# Designing a minibinder against a DUF433 protein

The target is a DUF433 domain-containing protein from a Poribacteria bacterium.

Target sequence: MELTSVFEFVNPETIRIKGTRVGIEIVIEKFLEGVNPKEIQRHYPHLTLKQIYATITYYLFNKEMIDTYIETGYKRIETAYEAQRENPPPGVKRLMKIKAQREAQRMASVKSDNEQKSNPFPS

Starting binder sequence: MSAFGRLVRDILVEELGPRVRESDVEDIIRGLFGPFPPEQRDPEVLQHRFSPDEVREMIRNALA

A model of the two together, with the target as the first chain:
């Protein structure tokens, strides 16, 4: 059985462990952090040790190609975040406004306490 | 709600106050991880990929 039969090469930007939704970069990143294969399996219990070792072995034999593959993926994500910086997603914009309104209300509450002392007709 | 969702909710309560809705959790998760490939947005994957402190900083930066 060839080592590449363990993977699904969906397109140039997506290499998954066959039969799973796990990209090879997820396993390789843990390996590079020093996490041993059995501990990686505890994080991703639907992966077999065969799949994990095959992924690490494939990486070690194809390090330059896979380093480039991983870096390109990070650059795509970073580019998407840079585009969002000028116009945050509507849900994020809404939460930013809620936070700003909370801070403004705290400042207004301090001011209202001072004005309450001068009001002869409290509600 | 997933364990990851509960972590995000707790952080949002720190940032926005106690009236955080489930939709607020969904909105911030979509904003932070929408650029990720769909297979990397699984709450179980995210929970093991990012520490609670990393998630907190990501949320604080997004709302700054």
């Amino acid at each position: 059985m060839e080592l590449t039969s363990v993977f699904e090469f969906v397109n140039p930007e997506t290499i998954r462990i066959k039969g799973t939704r796990v990209g090879i970069e997820i396993v390789i990143e843990k390996f590079l952090e020093g996490v041993n294969p059995k501990e990686i399996q505890r994080h991703y219990p639907h992966l077999t040790l065969k799949q994990i070792y095959a992924t690490i072995t494939y990486y070690l034999f194809n390090k330059e190609m896979i380093d480039t593959y991983i870096e390109t993926g990070y650059k795509r994500i970073e580019t998407a975040y840079e585009a969002q910086r000028e116009n945050p997603p509507p849900g994020v914009k809404r939460l930013m406004k809620i936070k700003a309104q909370r801070e403004a209300q705290r400042m207004a509450s301090v001011k209202s306490d001072n004005e309450q002392k001068s009001n002869p007709f409290p509600s | 709600m997933s364990a990851f969702g509960r972590l995000v909710r707790d952080i949002l309560v720190e940032e926005l106050g106690p009236r955080v809705r489930e939709s607020d959790v969904e909105d911030i998760i979509r904003g932070l991880f929408g650029p990720f490939p769909p297979e990397q947005r699984d709450p179980e994957v995210l929970q093991h990929r990012f520490s609670p402190d990393e998630v907190r900083e990501m949320i604080r930066n997004a709302l700054a």

All structures and binding outcomes here are predictions from a modelled interface, not measurements.

1. What happens when the starting binder takes the swaps Phe33→Asn and Pro35→His? The design ranks lower, so the starting sequence remains the incumbent, the best so far. Position 33, in helix 2, gives up only a faint contact with target Tyr81. In the following loop, His35 keeps proline's contacts with target Ala80 and Tyr81 and adds Ile77. Salt bridges to target Arg94 and Lys99 disappear, however, perhaps because a less rigid loop seats the binder differently.

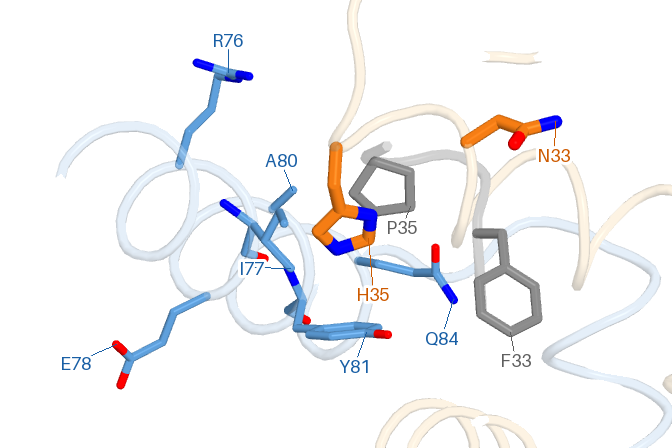
Pro35→His and Phe33→Asn near target Ile77, Ala80 and Tyr81, with old side chains gray, new ones orange and target residues blue. Each close-up shows one of several predicted models, with close polar atoms joined by dashes; the discussion ignores those that don't recur across predictions.

2. How does the binder fare with Leu16→Lys and Arg49→Ala? It ranks far worse, and no reliable bound arrangement emerges. In the incumbent, Leu16 of helix 1 rests against target Leu95, Ile98 and Lys99, while Arg49 of helix 3 touches target Ile26 and pairs with Glu29. Putting a charge into one contact and truncating the other plausibly removes separate anchors at once.

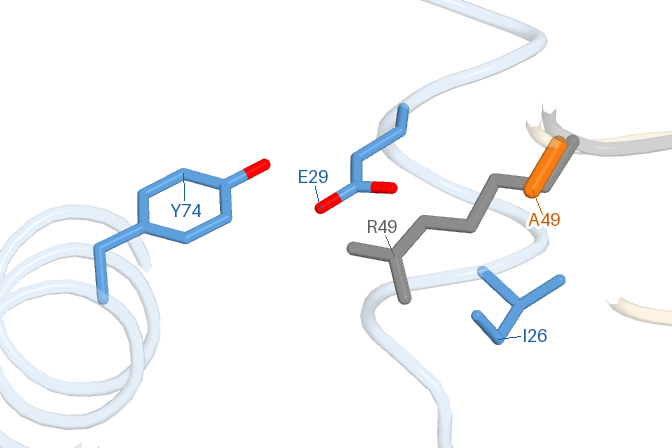
Arg49→Ala, overlaid on the earlier pose, with target Ile26, Glu29 and Tyr74.

3. What is the effect of Glu39→Ser with His48→Met? The predicted effect is positive, and this design becomes the incumbent. Loop residue 39 trades a contact with target Arg21 for a backbone-to-backbone hydrogen bond with Gly23 and a hydrogen bond to Glu25. A small, neutral side chain probably suits that acidic neighbor better. In helix 3, residue 48 moves from target Lys30 and His43 to Tyr44, Pro45 and His46, whose rings offer a surface for flexible methionine. Either swap, or both, could supply the gain.

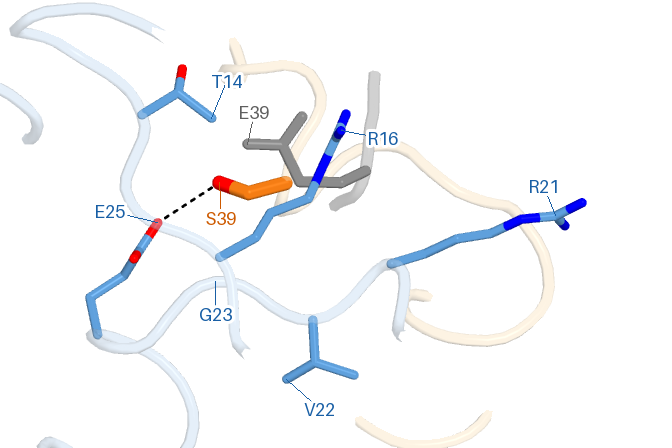
Glu39→Ser beside target Arg21, Gly23 and Glu25.

4. How do Gln40→Leu and Asp42→Glu affect the complex? They are predicted to destabilize it. Glu42 preserves the loop's salt bridge to target Arg21. Leu40 still lies against target Glu25 and Ile26 but cannot make glutamine's hydrogen bond to Glu25, and binder Ser39 loses its bond to that residue too. Leaving the carboxylate without these partners is the likely cost.

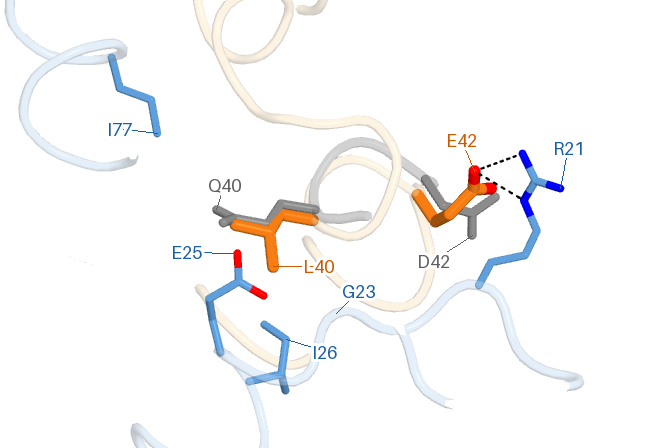
Gln40→Leu and Asp42→Glu with target Arg21, Glu25 and Ile26.

5. What if Gln40→Leu comes with Pro18→Ala instead? This design also ranks lower. Loop position 18 only grazes target Arg102 with either side chain, though binder Leu16 loses contact with target Leu95. Leu40 again forfeits the hydrogen bond to target Glu25. The repeated result suggests that position 40 needs a polar group, although neither design tests leucine alone.

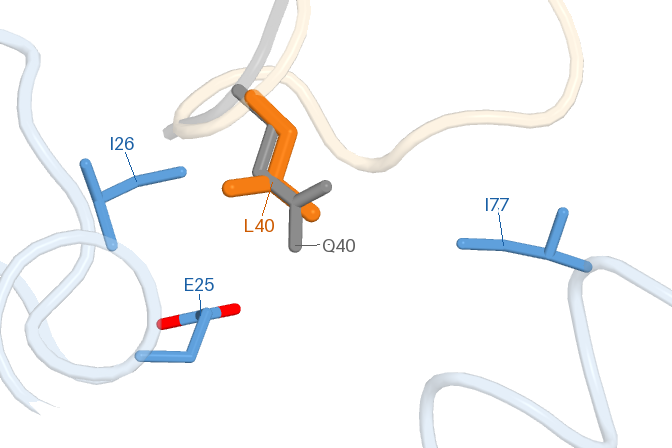
Gln40→Leu beside target Glu25, Ile26 and Ile77.

6. Where does a design with Ser23→Asp and Ser39→Asp stand? It ranks worse than the incumbent. Position 23, in helix 2, stays at the fringe of target Arg94. Asp39 leaves target Gly23 and Glu25 for a contact with Thr14 and a salt bridge to Arg16, while binder Leu32, Pro35 and Phe36 all disengage from target Tyr81. Repulsion from Glu25 may displace the loop, at a price the new salt bridge does not cover.

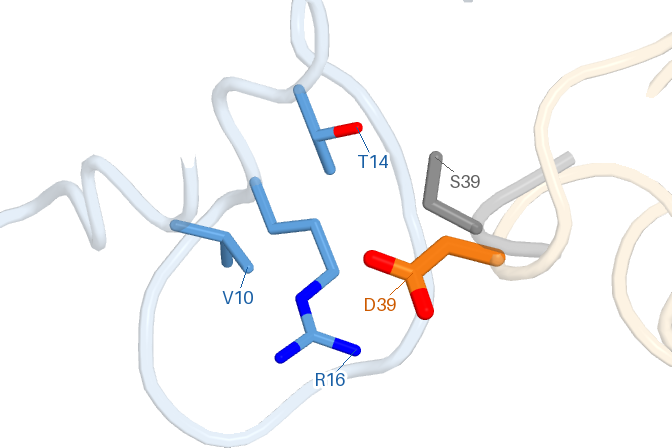
Ser39→Asp near target Val10, Thr14 and Arg16, with the old binder overlaid on the new pose.

7. What follows from Ser39→Glu and Met48→Arg? The pair is predicted to be deleterious. Glu39 exchanges serine's bonds with target Gly23 and Glu25 for one to Thr14, and binder Gln40 loses its packing against target Glu25 and Ile26. Of methionine's target partners, Arg48 retains only Tyr44. An acid at position 39 again appears to pull the loop out of place, though arginine may share the blame.

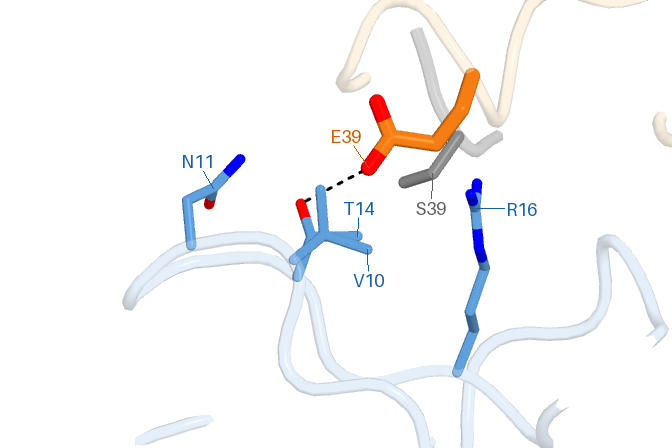
Ser39→Glu near target Asn11, Thr14 and Arg16, with the old binder overlaid on the new pose.

8. How does the binder respond to Arg19→Glu and Val45→Leu? It ranks higher, and both swaps pass into the new incumbent. In helix 3, Val45 touches target Arg21 and Val22, whereas the longer leucine reaches Val22, Ile26 and Tyr44, plausibly filling that nonpolar patch better. Loop residue 19, previously without a stable partner, gains a backbone hydrogen bond to target Arg94. Binder Leu12 and Arg21 also gain packing, although salt bridges from binder Glu15 and Asp27 vanish. The swaps' contributions cannot be separated.

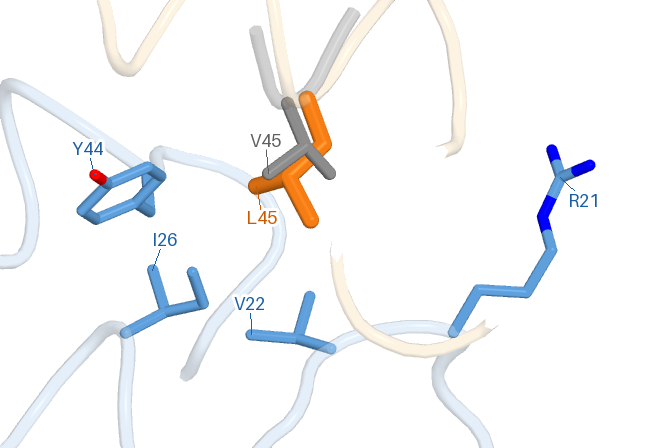
Val45→Leu among target Arg21, Val22, Ile26 and Tyr44.

9. What do Arg21→Glu and Leu63→Gln do to the binder? The predicted effect is strongly negative. The binder's loop residue Arg21 lies against target Arg94 despite their like charges, yet glutamate forms no salt bridge there and simply loses the contact. In helix 4, Leu63 meets target Leu95 and makes a backbone hydrogen bond to Lys99, while glutamine merely brushes Lys99. Lost packing seems to outweigh any relief of repulsion.

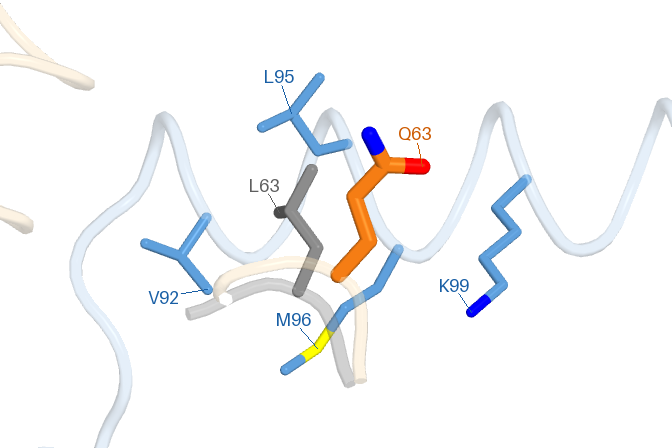
Leu63→Gln beside target Val92, Leu95, Met96 and Lys99.

10. How does Leu12→Phe with Arg21→Asn compare with the incumbent? It ranks far lower. Phe12, in helix 1, contacts target Leu95 just as leucine does. Asn21 has no lasting contact with target Arg94, and binder Glu19 loses its backbone bond to that residue. This hints again that the binder's Arg21 helps seat its loop, although the bulkier ring could also disturb the helices.

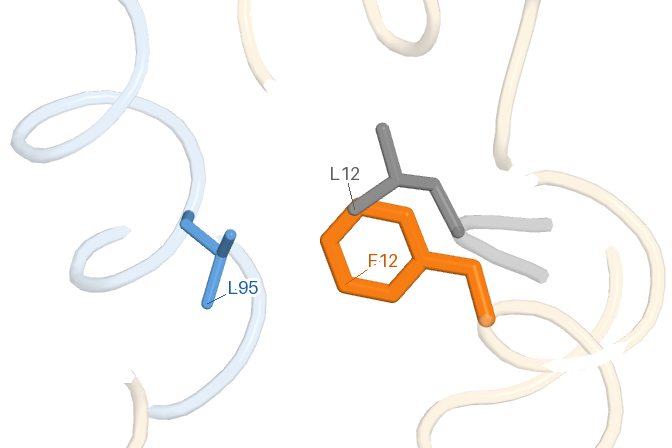
Leu12→Phe next to target Leu95.

11. What comes of Asp24→Tyr and Ala64→Gln? The swaps are predicted to destabilize the complex. Tyr24, in helix 2, keeps contact with target Arg94 and Leu95 and adds Ile98, but sacrifices aspartate's salt bridge to Arg94. Terminal position 64 remains marginal. Other salt bridges form, but binder Leu12 and Leu16 come away from target Leu95, suggesting that the ring disrupts the existing nonpolar cluster.

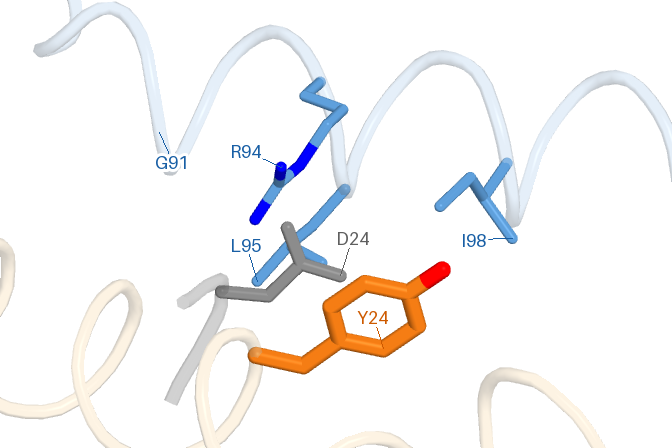
Asp24→Tyr with target Gly91, Arg94, Leu95 and Ile98.

12. How do Met48→Gln and Leu63→Ile fare together? They are predicted to be neutral, and the incumbent stays. Gln48 holds target Tyr44 but lets go of Pro45 and His46. Ile63 lacks leucine's backbone bond to target Lys99, yet packs against both Leu95 and Lys99. Unless opposing effects cancel, both positions appear to tolerate these similarly sized replacements.

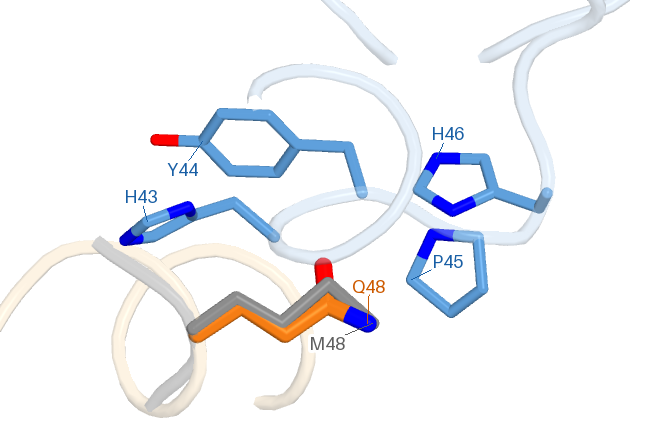
Met48→Gln beside target His43, Tyr44, Pro45 and His46.

13. What if Asp24→Tyr is paired with Phe36→Val? The design ranks far worse, with no dependable placement on the target. The incumbent uses Asp24 for a salt bridge to target Arg94, and loop residue Phe36 to cover target Ile77. Removing that charge while shrinking the aromatic side chain may weaken both sites, but there are no trustworthy new contacts to confirm it.

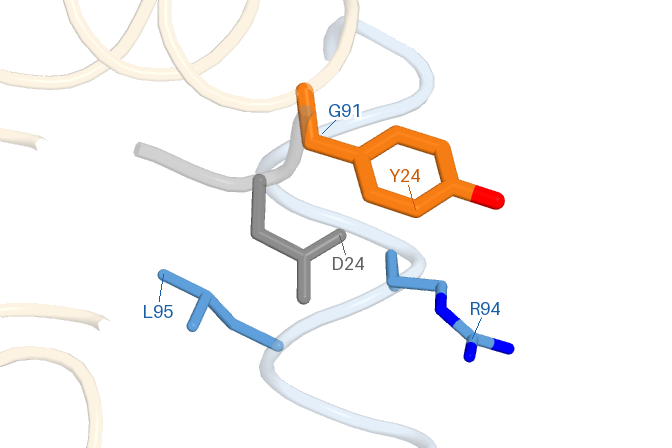
Asp24→Tyr near target Gly91, Arg94 and Leu95.

14. What is the result of Pro35→Ala and Arg49→Gly? The combination is predicted to be strongly deleterious. Ala35 keeps target Ile77 and Tyr81 but loses Ala80. Gly49 surrenders both the packing against target Ile26 and the salt bridge to Glu29, and backbone bonds from binder Gly31 and Ser39 also disappear. Both swaps add backbone freedom, which may loosen the loop and helix 3.

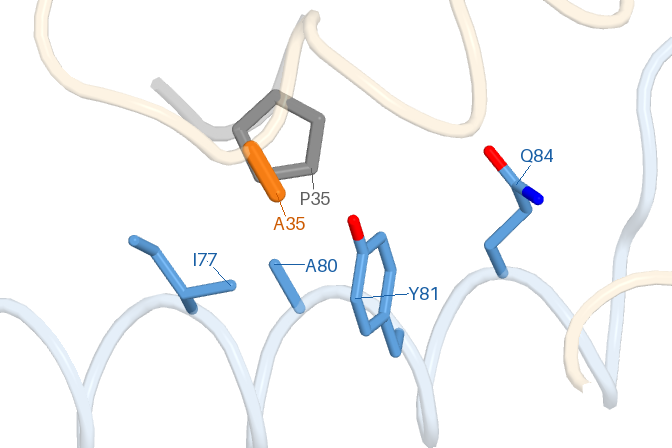
Pro35→Ala with target Ile77, Ala80, Tyr81 and Gln84.

15. Where do Gly31→Ser and Phe36→Ile leave the design? It ranks much lower. Ser31, in helix 2, keeps the backbone bond to target Gln84, adds another hydrogen bond to it and touches Pro89. Ile36, however, scarcely reaches target Ile77, which binder Pro35 also releases even as Pro37 moves in. Losing the phenyl ring is a plausible cause, though replacing glycine could carry its own penalty.

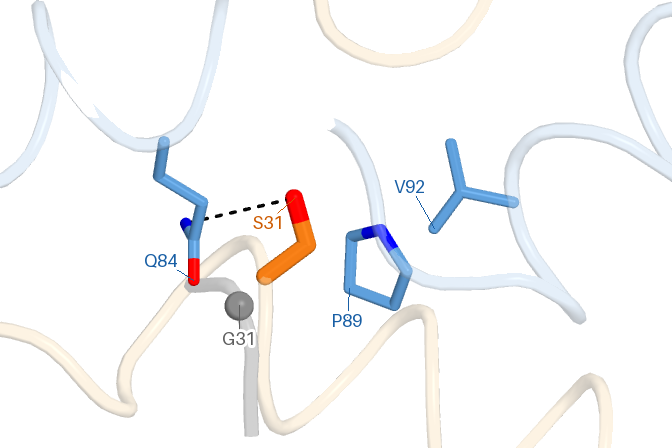
Gly31→Ser beside target Gln84, Pro89 and Val92.

16. What happens with Leu12→Lys and Pro35→Glu? The predicted effect is strongly negative, and the complex cannot be modelled with confidence. In the incumbent, Leu12 sits against target Leu95, and Pro35 against target Ile77, Ala80 and Tyr81. These largely nonpolar surfaces probably offer little compensation for stripping water from charged side chains.

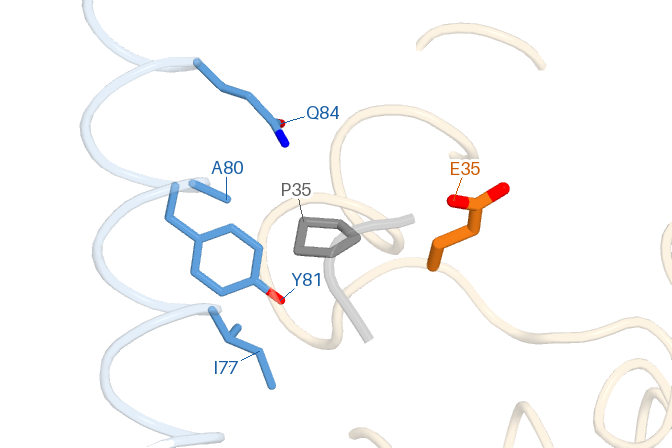
Pro35→Glu, overlaid on the earlier pose, with target Ile77, Ala80 and Tyr81.

17. How does a binder carrying Arg21→Tyr and Met48→Asn do? It ranks worse. Tyr21 stays against target Arg94 and replaces the like-charge pairing with a hydrogen bond. The shorter Asn48 keeps target Tyr44 but shifts from Pro45 and His46 to His43, bonding to its backbone. Binder Ser39 loses its hydrogen bond to target Glu25, which may matter, but these mixed changes do not clearly explain the result.

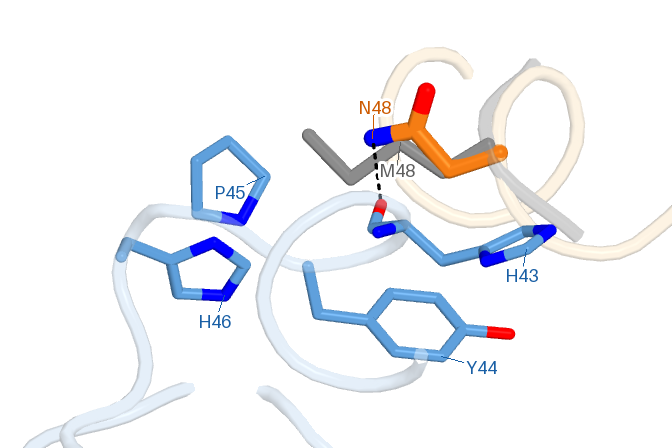
Met48→Asn among target His43, Tyr44, Pro45 and His46.

18. What do Met48→Val and Leu63→Trp bring? They are predicted to destabilize the complex greatly. Val48 touches target His43 and Tyr44, leaving Pro45 and His46. Trp63 spreads across target Leu95, Met96 and Lys99 but lacks the backbone bond to Lys99. Design 12 absorbs similar losses, so the cause may lie instead in tryptophan's bulk or valine's poor fit to a helix.

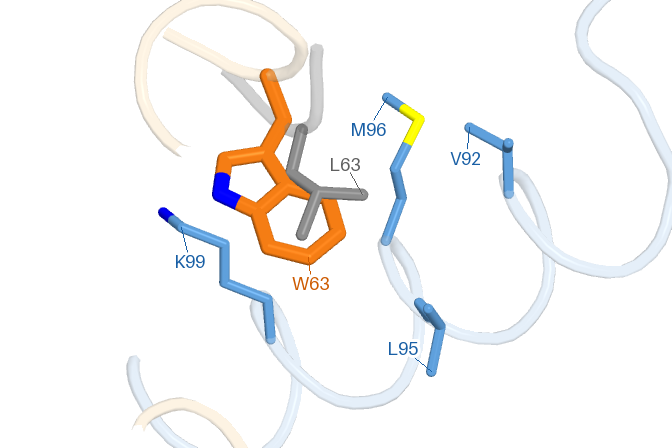
Leu63→Trp beside target Val92, Leu95, Met96 and Lys99.

19. How do Leu32→Tyr and Pro38→Asp compare with the incumbent's residues? The design ranks lower. Tyr32, in helix 2, retains the backbone bond to target Tyr81 and adds packing against Tyr81, Gln84 and Val92. Position 38 loses only glancing contacts with target Arg16 and Arg21, but its binder neighbor Ser39 loses the hydrogen bonds to target Gly23 and Glu25. Proline may therefore serve mainly to shape the loop.

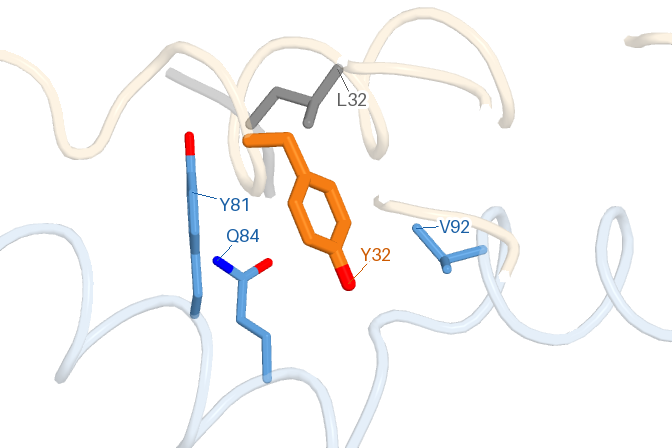
Leu32→Tyr with target Tyr81, Gln84 and Val92.

The best overall is design 8, which carries Arg19→Glu, Glu39→Ser, Val45→Leu and His48→Met. It ranks far better than the start, and its interface is predicted with confidence.

Final binder sequence: MSAFGRLVRDILVEELGPEVRESDVEDIIRGLFGPFPPSQRDPELLQMRFSPDEVREMIRNALA

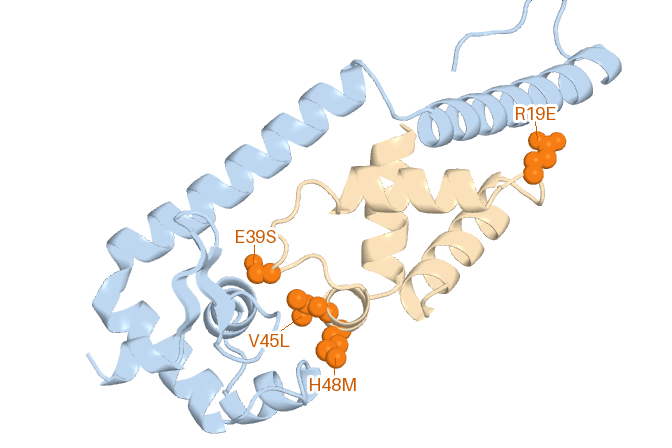
The final complex, with the target pale blue, the binder pale orange and side chains that differ from the start as orange spheres.

What does this target want from a binder? Because swaps come in pairs, preferences at single positions are inferences. Around target Leu95, the predictions favor medium-sized aliphatic side chains: binder Leu12, Leu16, Ile28 and Leu63, with isoleucine apparently tolerated at 63. Beside this cluster, target Arg94 takes a salt bridge from binder Asp24, a backbone bond from Glu19 and packing from Arg21. The target's Ile77, Ala80 and Tyr81 patch is best served by binder Pro35 and aromatic Phe36.

Near target Gly23 and Glu25, the predictions favor neutral hydrogen-bonding residues, binder Ser39 and Gln40, with an acid at 42 facing target Arg21. Helix 3 supplies Leu45 for target Val22, Ile26 and Tyr44, methionine or perhaps glutamine at 48 for Tyr44, and Arg49 for target Glu29.

The predictions disfavor charges on the nonpolar anchors, acids at binder position 39, leucine at 40, large rings at 12, 24 or 63, smaller side chains at 36 or 49, and replacement of the loop prolines. They favor keeping the existing packing and hydrogen bonds over adding contacts at their expense.